The target was a nuclear transport factor 2 family protein from Nocardioidaceae.

Target sequence: MYAYARGTDRCQADLVRDAYHPDAWDDHGNFSGGREHVVETIMSRGATAPVSMHHLGNVLIELLGDTAHVETYFVAHQVLERDGRSFTRMRAGRYLDLFERRDGRWRIAHRRVVDDWSRLDEVVATAPSVTDDCARSTRGTDDPSFALSDFTHVFRPTTPHPQESP

Starting minibinder sequence: SRVKQIARDVIEIMSVEGVEGYLFFPDKGTNRATLILLDKNDNTLLTAALRLEEPVDEPPFKKRLSDPD

A model of the two together, with the target as the first chain:
């Protein structure tokens, strides 16, 4: 679940792909396809949207040996550009997933997305806000989160003077 | 053990490797459990409701996901 959301938000094709079995089917409503079609569609849409954030909520899991039925609530926020103007899109929905364990690995075998509701709001330019100096997210590996998983760099002395600059 | 297998299965389904948490079994012979995931400060990140195919025939308990035994 979380690997799919991070992969989608950070444009990590391998994270999205690895969430699915090779023969999986995803019914997103506005598109449907196998694993590679899902990956291609998400990466193509992700390349043009400056902001994407999936928030996963309630998770219900029915574990049935080597199969599981999983319902995950989500809220997704994206920024879209239309006609030189910016919009925030919010989608609230659920992932209805069939997970299968194959060769010791759990992945999505089938997904159906249920759309509960959505909004599209224009981004209004305002005076500087309390968030203006905050670190900004990126759609790729430049996002600050990619440094977070290496706490050894936090506690090890780093060389402040590289021997040769780039 | 079966409890460790349940924990591994749920961790993998949720993609939450390295996250601390508990499996809680409220009653003897229940097919229901609660997964509680924690951040590094022991604040609750997420809960998940589990339904199992077969009951766990043990007294009520909770078990940390990282516990080897």
């Amino acid at each position: 679940m979380y690997a799919y959301a991070r992969g989608t938000d950070r444009c990590q094709a391998d994270l999205v792909r690895d969430a699915y079995h090779p023969d999986a089917w995803d019914d997103h409503g506005n598109f449907s396809g196998g694993r590679e079609h899902v990956v291609e569609t998400i990466m193509s849409r992700g390349a043009t949207a400056p902001v994407s954030m999936h928030h996963l909520g309630n998770v219900l899991i029915e574990l049935l040996g080597d199969t599981a039925h999983v319902e995950t609530y989500f809220v997704a926020h994206q920024v879209l550009e239309r006609d030189g103007r910016s919009f925030t899109r919010m989608r609230a929905g659920r992932y209805l997933d069939l997970f299968e364990r194959r060769d010791g690995r759990w992945r999505i075998a089938h997904r159906r997305v249920v759309d509960d509701w959505s909004r599209l709001d224009e981004v209004v330019a305002t005076a500087p806000s309390v968030t203006d100096d905050c670190a900004r997210s990126t759609r790729g590996t430049d996002d600050p989160s990619f440094a977070l998983s290496d706490f050894t760099h936090v506690f090890r002395p780093t060389t402040p003077h590289p021997q040769e600059s780039p | 053990s079966r409890v460790k297998q349940i924990a591994r299965d749920v961790i993998e389904i949720m993609s939450v490797e390295g996250v601390e948490g508990y499996l809680f079994f409220p009653d003897k012979g229940t097919n229901r459990a609660t997964l509680i995931l924690l951040d590094k400060n022991d604040n609750t990140l997420l809960t998940a409701a589990l339904r199992l195919e077969e009951p766990v025939d043990e007294p009520p308990f909770k078990k940390r996901l990282s516990d080897p035994d």

Every structure and binding outcome described here was predicted by computation rather than measured.

When introduced into the starting binder, p.Glu12Lys + p.Ala49Ile was predicted to impair binding severely. Glu12, in the binder's first helix, had formed a salt bridge with the target's Arg105, while Ala49, in its third strand, had made backbone hydrogen bonds to the target's Val59 and Ile61. No reliable pose emerged. Charge reversal or crowding could have been responsible, and the starting binder remained the working design.

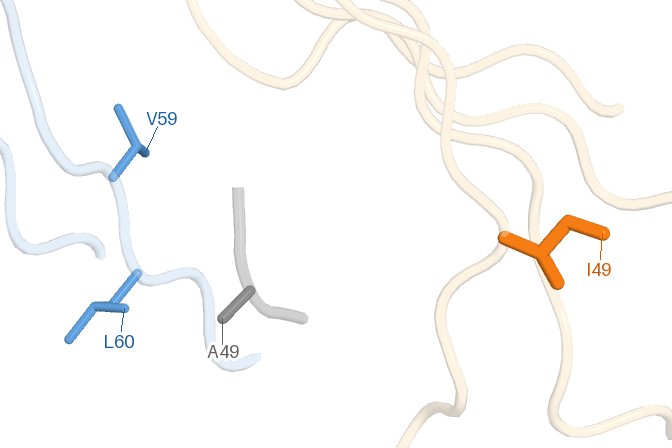
p.Ala49Ile overlaid on the earlier pose near target Val59 and Leu60, with the old side chain gray, the new one orange and target residues blue. In every panel, a dashed line is a polar contact in that particular model; the description keeps to bonds found in a majority of the models.

Applied to the working design, p.Leu46Gln + p.Arg51Glu strongly favored predicted binding. On the binder's third strand, Gln46 kept leucine's packing against the target's Tyr2 and added a hydrogen bond to it. Glu51 retained backbone bonds to the target's Ile61 and Leu63 but replaced a salt bridge to its Glu62 with a like-charge encounter. The new hydrogen bond may have outweighed that cost, though neither mutation was tested alone. Both were carried forward.

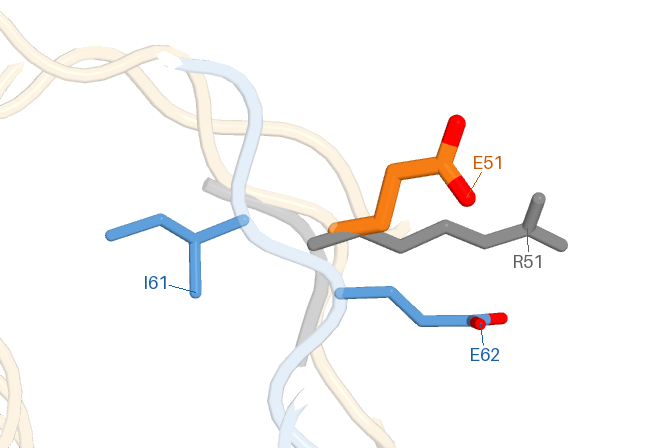
p.Arg51Glu beside target Ile61 and Glu62.

Relative to the working design, p.Val10Thr was likely very detrimental to binding. The binder's helical Val10 had rested against the target's Ile61, and with threonine the complex could not be modelled confidently. The two side chains are similar in shape, suggesting that this greasy spot tolerated a hydroxyl poorly.

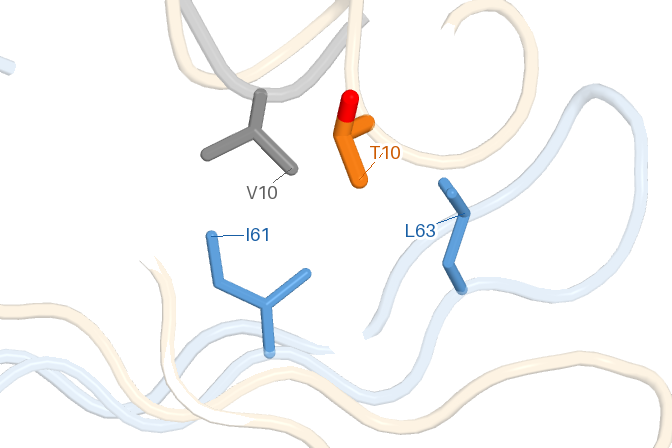
p.Val10Thr overlaid on the earlier pose near target Ile61 and Leu63.

Introducing p.Thr47Phe + p.Leu50Trp greatly impaired predicted binding. In the binder's third strand, Thr47 had only grazed the target's Val59, and Leu50 had packed against its Ile61. The variant had no dependable pose, perhaps because one or both aromatic rings were too bulky for the paired strands.

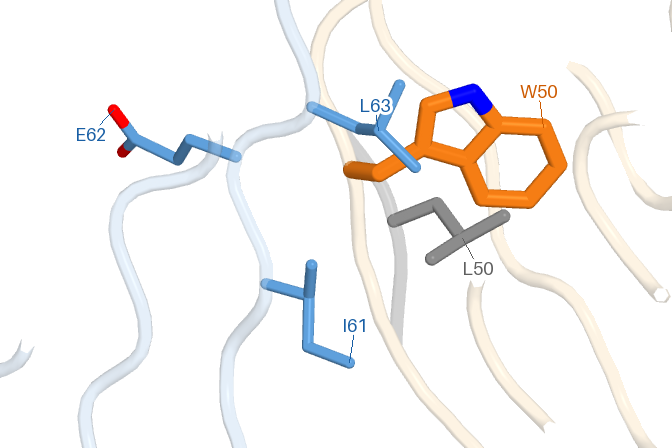
p.Leu50Trp beside target Ile61, Glu62 and Leu63.

Applied next, p.Glu12Asp favored binding in the prediction. The shorter acid on the binder's helix gave up packing against the target's Arg105, kept its packing and hydrogen bond with Trp106, and gained a salt bridge to Arg107. The binder's Ile13 and Met14 also gained contacts. Aspartate apparently placed the same charge more usefully, and it joined the working design.

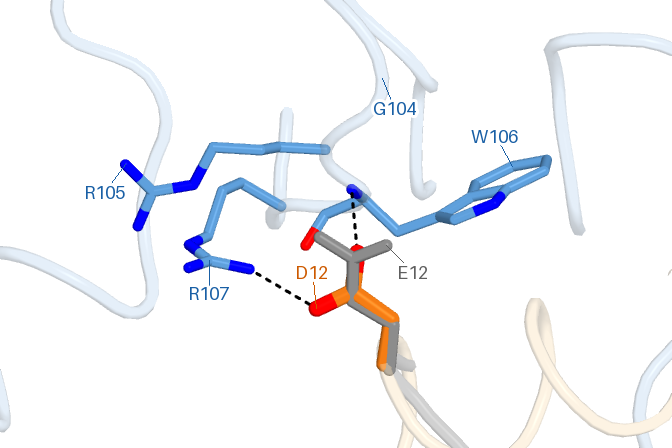
p.Glu12Asp beside target Arg105, Trp106 and Arg107.

The mutation p.Ala48Gln was likely highly detrimental to binding. The binder's Ala48, in the third strand, had lightly touched the target's Val59 and Ile61, and glutamine left the pose uncertain. A longer, polar side chain probably fitted badly beside these hydrophobic residues.

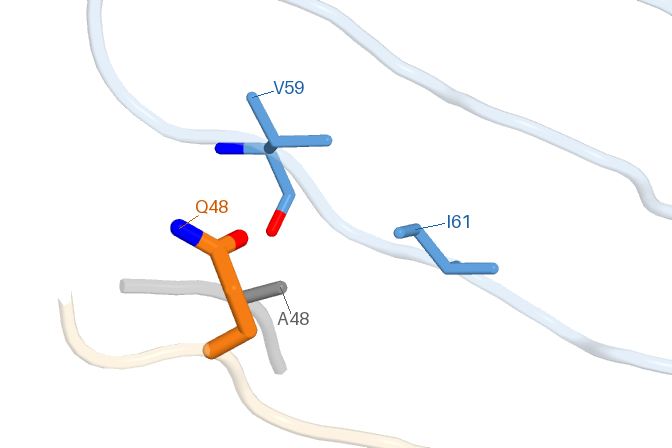
p.Ala48Gln beside target Val59 and Ile61.

When introduced together, p.Met14Arg + p.Glu51Lys sharply impaired predicted binding. Met14, at the end of the binder's first helix, had nestled against the target's Met1, Tyr2 and Val59, while Glu51 had lain near the target's Glu62. No credible pose was found, possibly because arginine brought a charge into a hydrophobic patch.

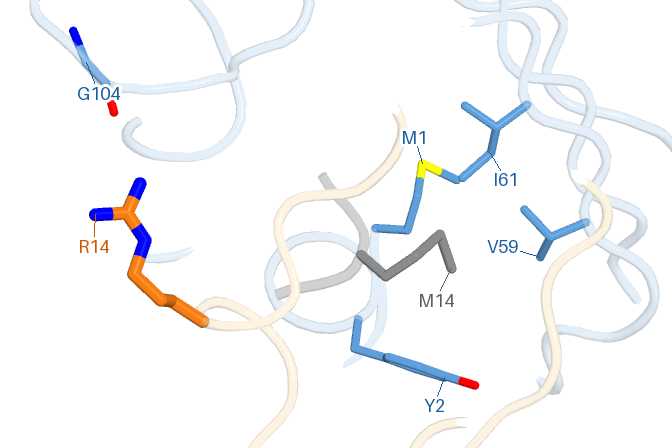
p.Met14Arg overlaid on the earlier pose near target Met1, Tyr2 and Val59.

Applied alone, p.Glu51Lys was binding-neutral in the prediction. Lysine kept the backbone bonds and formed a salt bridge with the target's Glu62, but the binder's Leu50 lost its packing against the target's Ile61. Complementary charge thus brought no net gain, and Glu51 stayed. This result also implicated Arg14 in the previous design's decline.

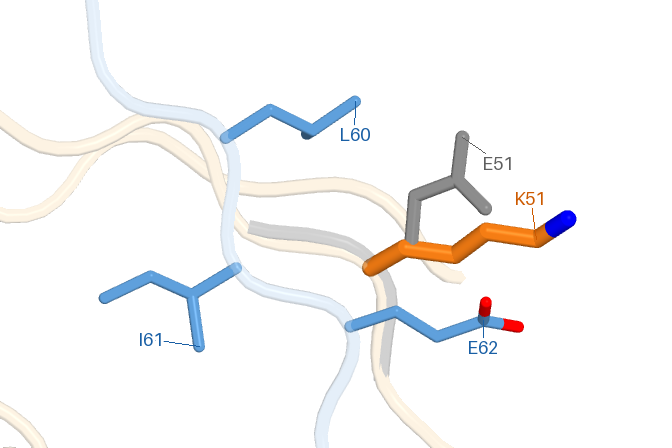
p.Glu51Lys beside target Leu60, Ile61 and Glu62.

Relative to the working design, p.Glu53Lys was likely detrimental to binding. In the loop after the binder's third strand, both side chains packed against the target's Leu64, but only glutamate hydrogen-bonded to the backbone of its Gly65. Lysine cannot accept such a bond, which plausibly explained the loss.

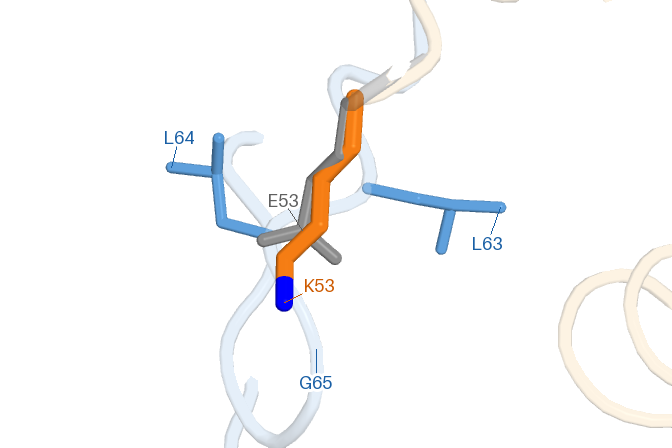
p.Glu53Lys beside target Leu64 and Gly65.

When introduced into the binder, p.Met14Gln impaired predicted binding. Glutamine preserved the backbone bond to the target's Tyr2 and contacts with its Met1 and Val59, but no longer packed against Tyr2. As with arginine, a polar group seemed a poor substitute for methionine's hydrophobic chain.

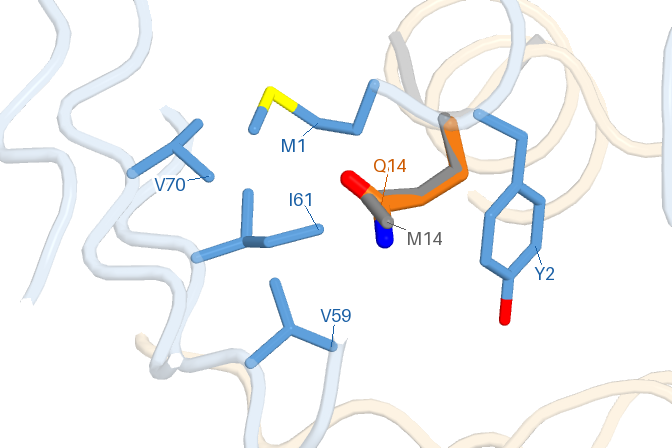
p.Met14Gln beside target Met1, Tyr2 and Val59.

Applied to the working design, p.Leu50Gly + p.Leu52Val heavily disfavored predicted binding. The binder's Leu50 had leaned on the target's Ile61, and Leu52, in the following loop, had brushed its Leu63. The variant could not be placed reliably. Glycine removes packing and can loosen a strand, although valine may also have contributed.

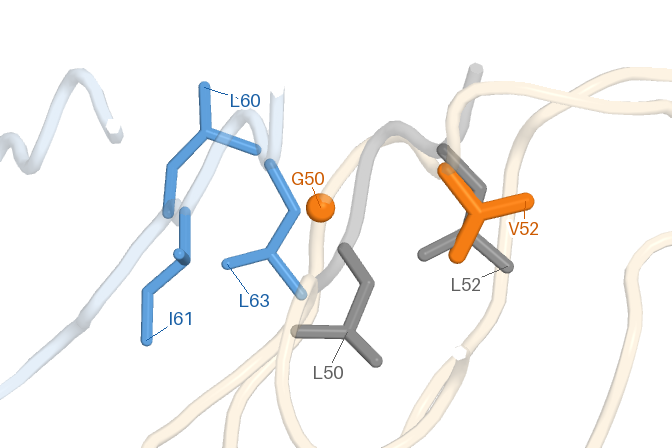
p.Leu50Gly + p.Leu52Val overlaid on the earlier pose near target Ile61 and Leu63.

The pair p.Glu51Arg + p.Lys62Arg was likely beneficial for binding. The restored Arg51 kept the backbone bonds, removed the like-charge encounter and packed against the target's Leu60 and Glu62, without a salt bridge. Binder position 62, in the fourth strand, made no stable target contact before or after. Arginine's packing at 51 may have helped, but the effects were not separated. Both mutations entered the working design.

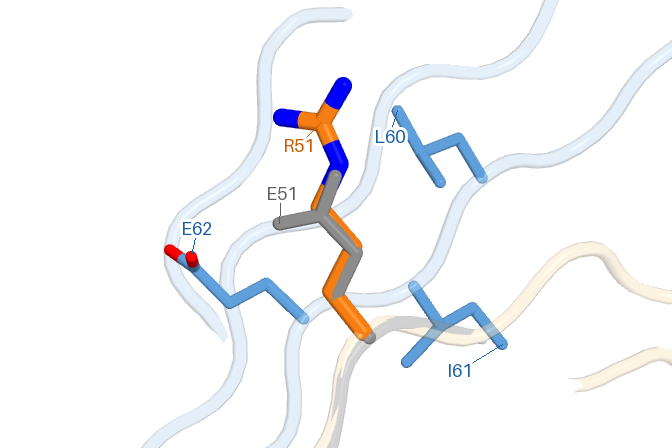
p.Glu51Arg beside target Leu60, Ile61 and Glu62.

Introducing p.Ser15Leu + p.Arg51Asn was predicted to impair binding greatly. Ser15, in the loop after the binder's first helix, had hydrogen-bonded to the backbone of the target's Met1 and packed against its Ala3. Leucine merely skimmed the target's Tyr2 and Ala3. Asn51 gained a hydrogen bond to the target's Glu62 but lost contact with Leu60. Either loss could have mattered.

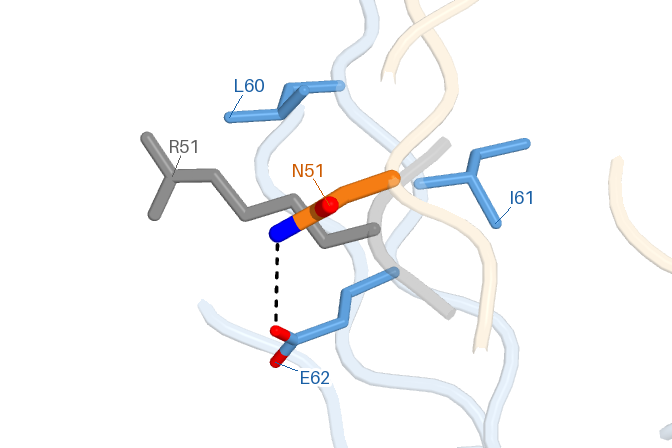
p.Arg51Asn beside target Leu60, Ile61 and Glu62.

Applied to the working design, p.Gln46Ile was binding-neutral in the model. Isoleucine still packed against the target's Tyr2 and traded the hydrogen bond for contact with its Val59, while the binder's Met14 lost its Tyr2 packing. The changes apparently balanced, so that hydrogen bond was not essential. Gln46 was retained.

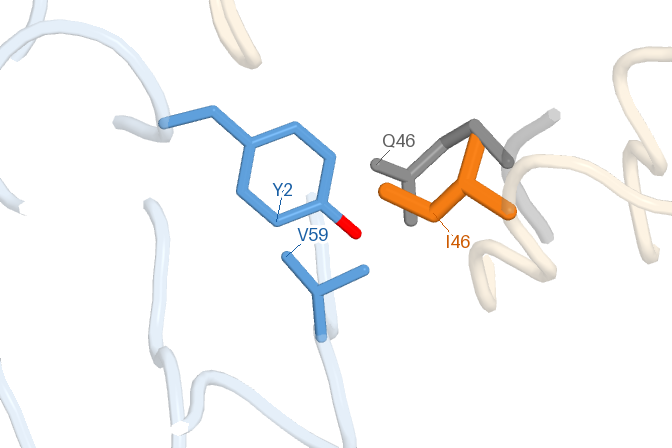
p.Gln46Ile beside target Tyr2 and Val59.

Relative to the working design, p.Ile6Val + p.Asp9Ala was likely neutral for binding. On the binder's first helix, Val6 still reached the target's Leu63. Ala9 kept contact with the target's Trp106 but lost aspartate's hydrogen bond to it and the salt bridge to Arg101. Those polar links seemed dispensable, or were offset as the binder's Ile13 reached the target's Val70. Neither mutation was kept.

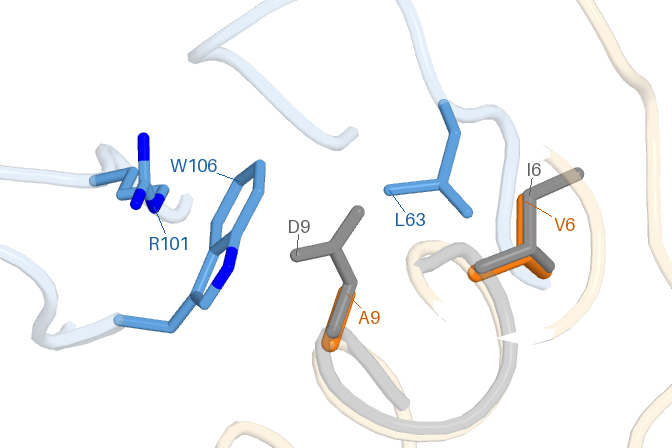
p.Ile6Val + p.Asp9Ala beside target Leu63, Arg101 and Trp106.

When introduced into the binder, p.Asp12Gly + p.Leu50Ile impaired predicted binding. Gly12 scarcely met the target's Trp106, losing both the hydrogen bond to its backbone and the Arg107 salt bridge. Ile50 packed against the target's Ile61, which leucine by then only brushed. The lost polar contacts, along with glycine's tendency to weaken helices, offered the likelier explanation.

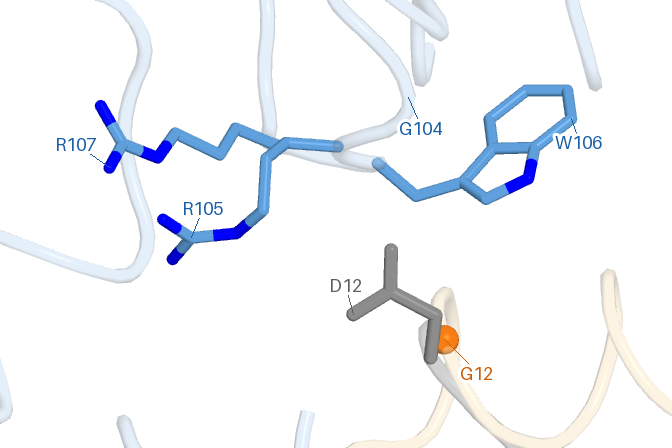
p.Asp12Gly beside target Arg105, Trp106 and Arg107.

Applied together, p.Gln5Phe + p.Ile6Met strongly disfavored predicted binding. Early in the binder's first helix, Gln5 had been in slight contact with the target's Arg101, and Ile6 had packed against its Leu63. No trustworthy pose resulted, and those earlier contacts did not reveal why.

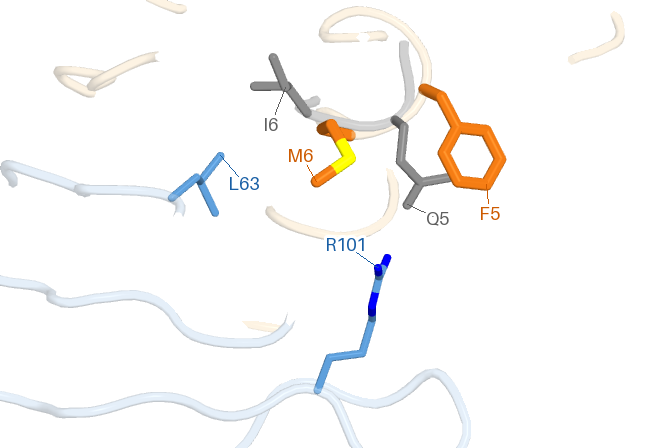
p.Gln5Phe + p.Ile6Met overlaid on the earlier pose near target Leu63 and Arg101.

The pair p.Asp9Trp + p.Met14Ser was likely very detrimental to binding. The binder's Asp9 had engaged the target's Arg101 and Trp106, and Met14 had covered its Met1, Tyr2 and Val59. The pose became unreliable. Tryptophan may have crowded a site that had accepted alanine, and serine was probably too small and polar to replace methionine.

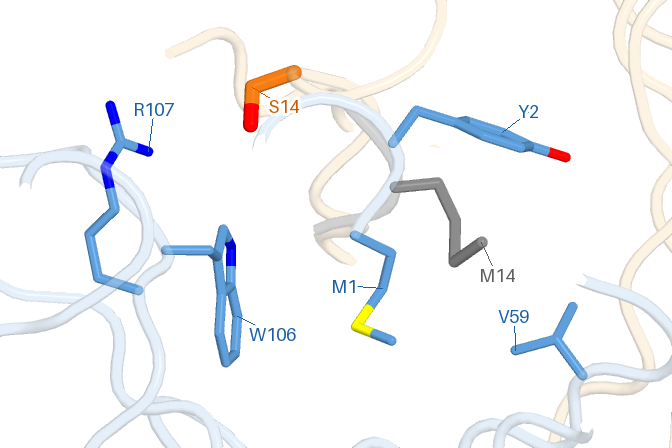
p.Met14Ser overlaid on the earlier pose near target Met1, Tyr2 and Val59.

The best design overall carried p.Glu12Asp + p.Leu46Gln + p.Lys62Arg, with position 51 back at its original arginine. It had a confidently modelled interface and was predicted to bind far better than the starting binder.

Final sequence: SRVKQIARDVIDIMSVEGVEGYLFFPDKGTNRATLILLDKNDNTLQTAALRLEEPVDEPPFRKRLSDPD

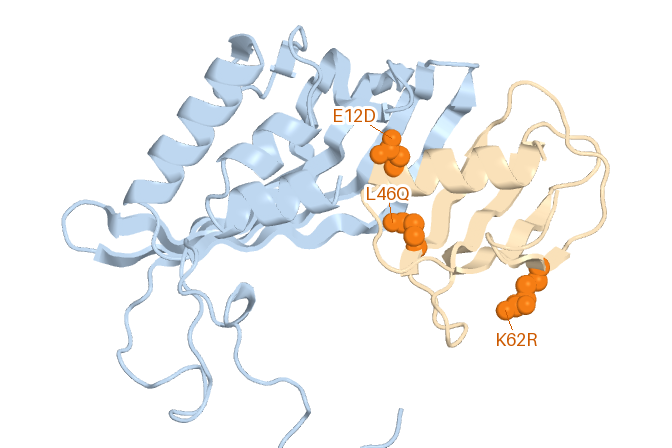
The final complex, with the target pale blue, the binder pale orange and side chains that differ from the start as orange spheres.

Taken together, the predictions favored a binder that paired its third strand, through the backbones of Ala49 and Arg51, with the target's Val59, Ile61 and Leu63. Its helix supplied hydrophobic side chains: isoleucine or valine at 6, Val10, Ile13 against the target's Ile61, Phe99 and Trp106, and Met14 against the target's Met1, Tyr2 and Val59.

Around this core, the predictions favored binder Asp12 for the target's Trp106 and Arg107, Ser15 for the backbone of its Met1, and Glu53 for that of its Gly65. Binder position 46 accepted glutamine or isoleucine, and position 51 tolerated either charge, with arginine in the best combination. The clearest mutations to avoid were polar side chains at binder positions 10 and 14, glutamine at 48 and lysine at 53. Added bulk along the third strand or at 9, and glycine at 12 or 50, also looked unfavorable, though these were tested only alongside other mutations.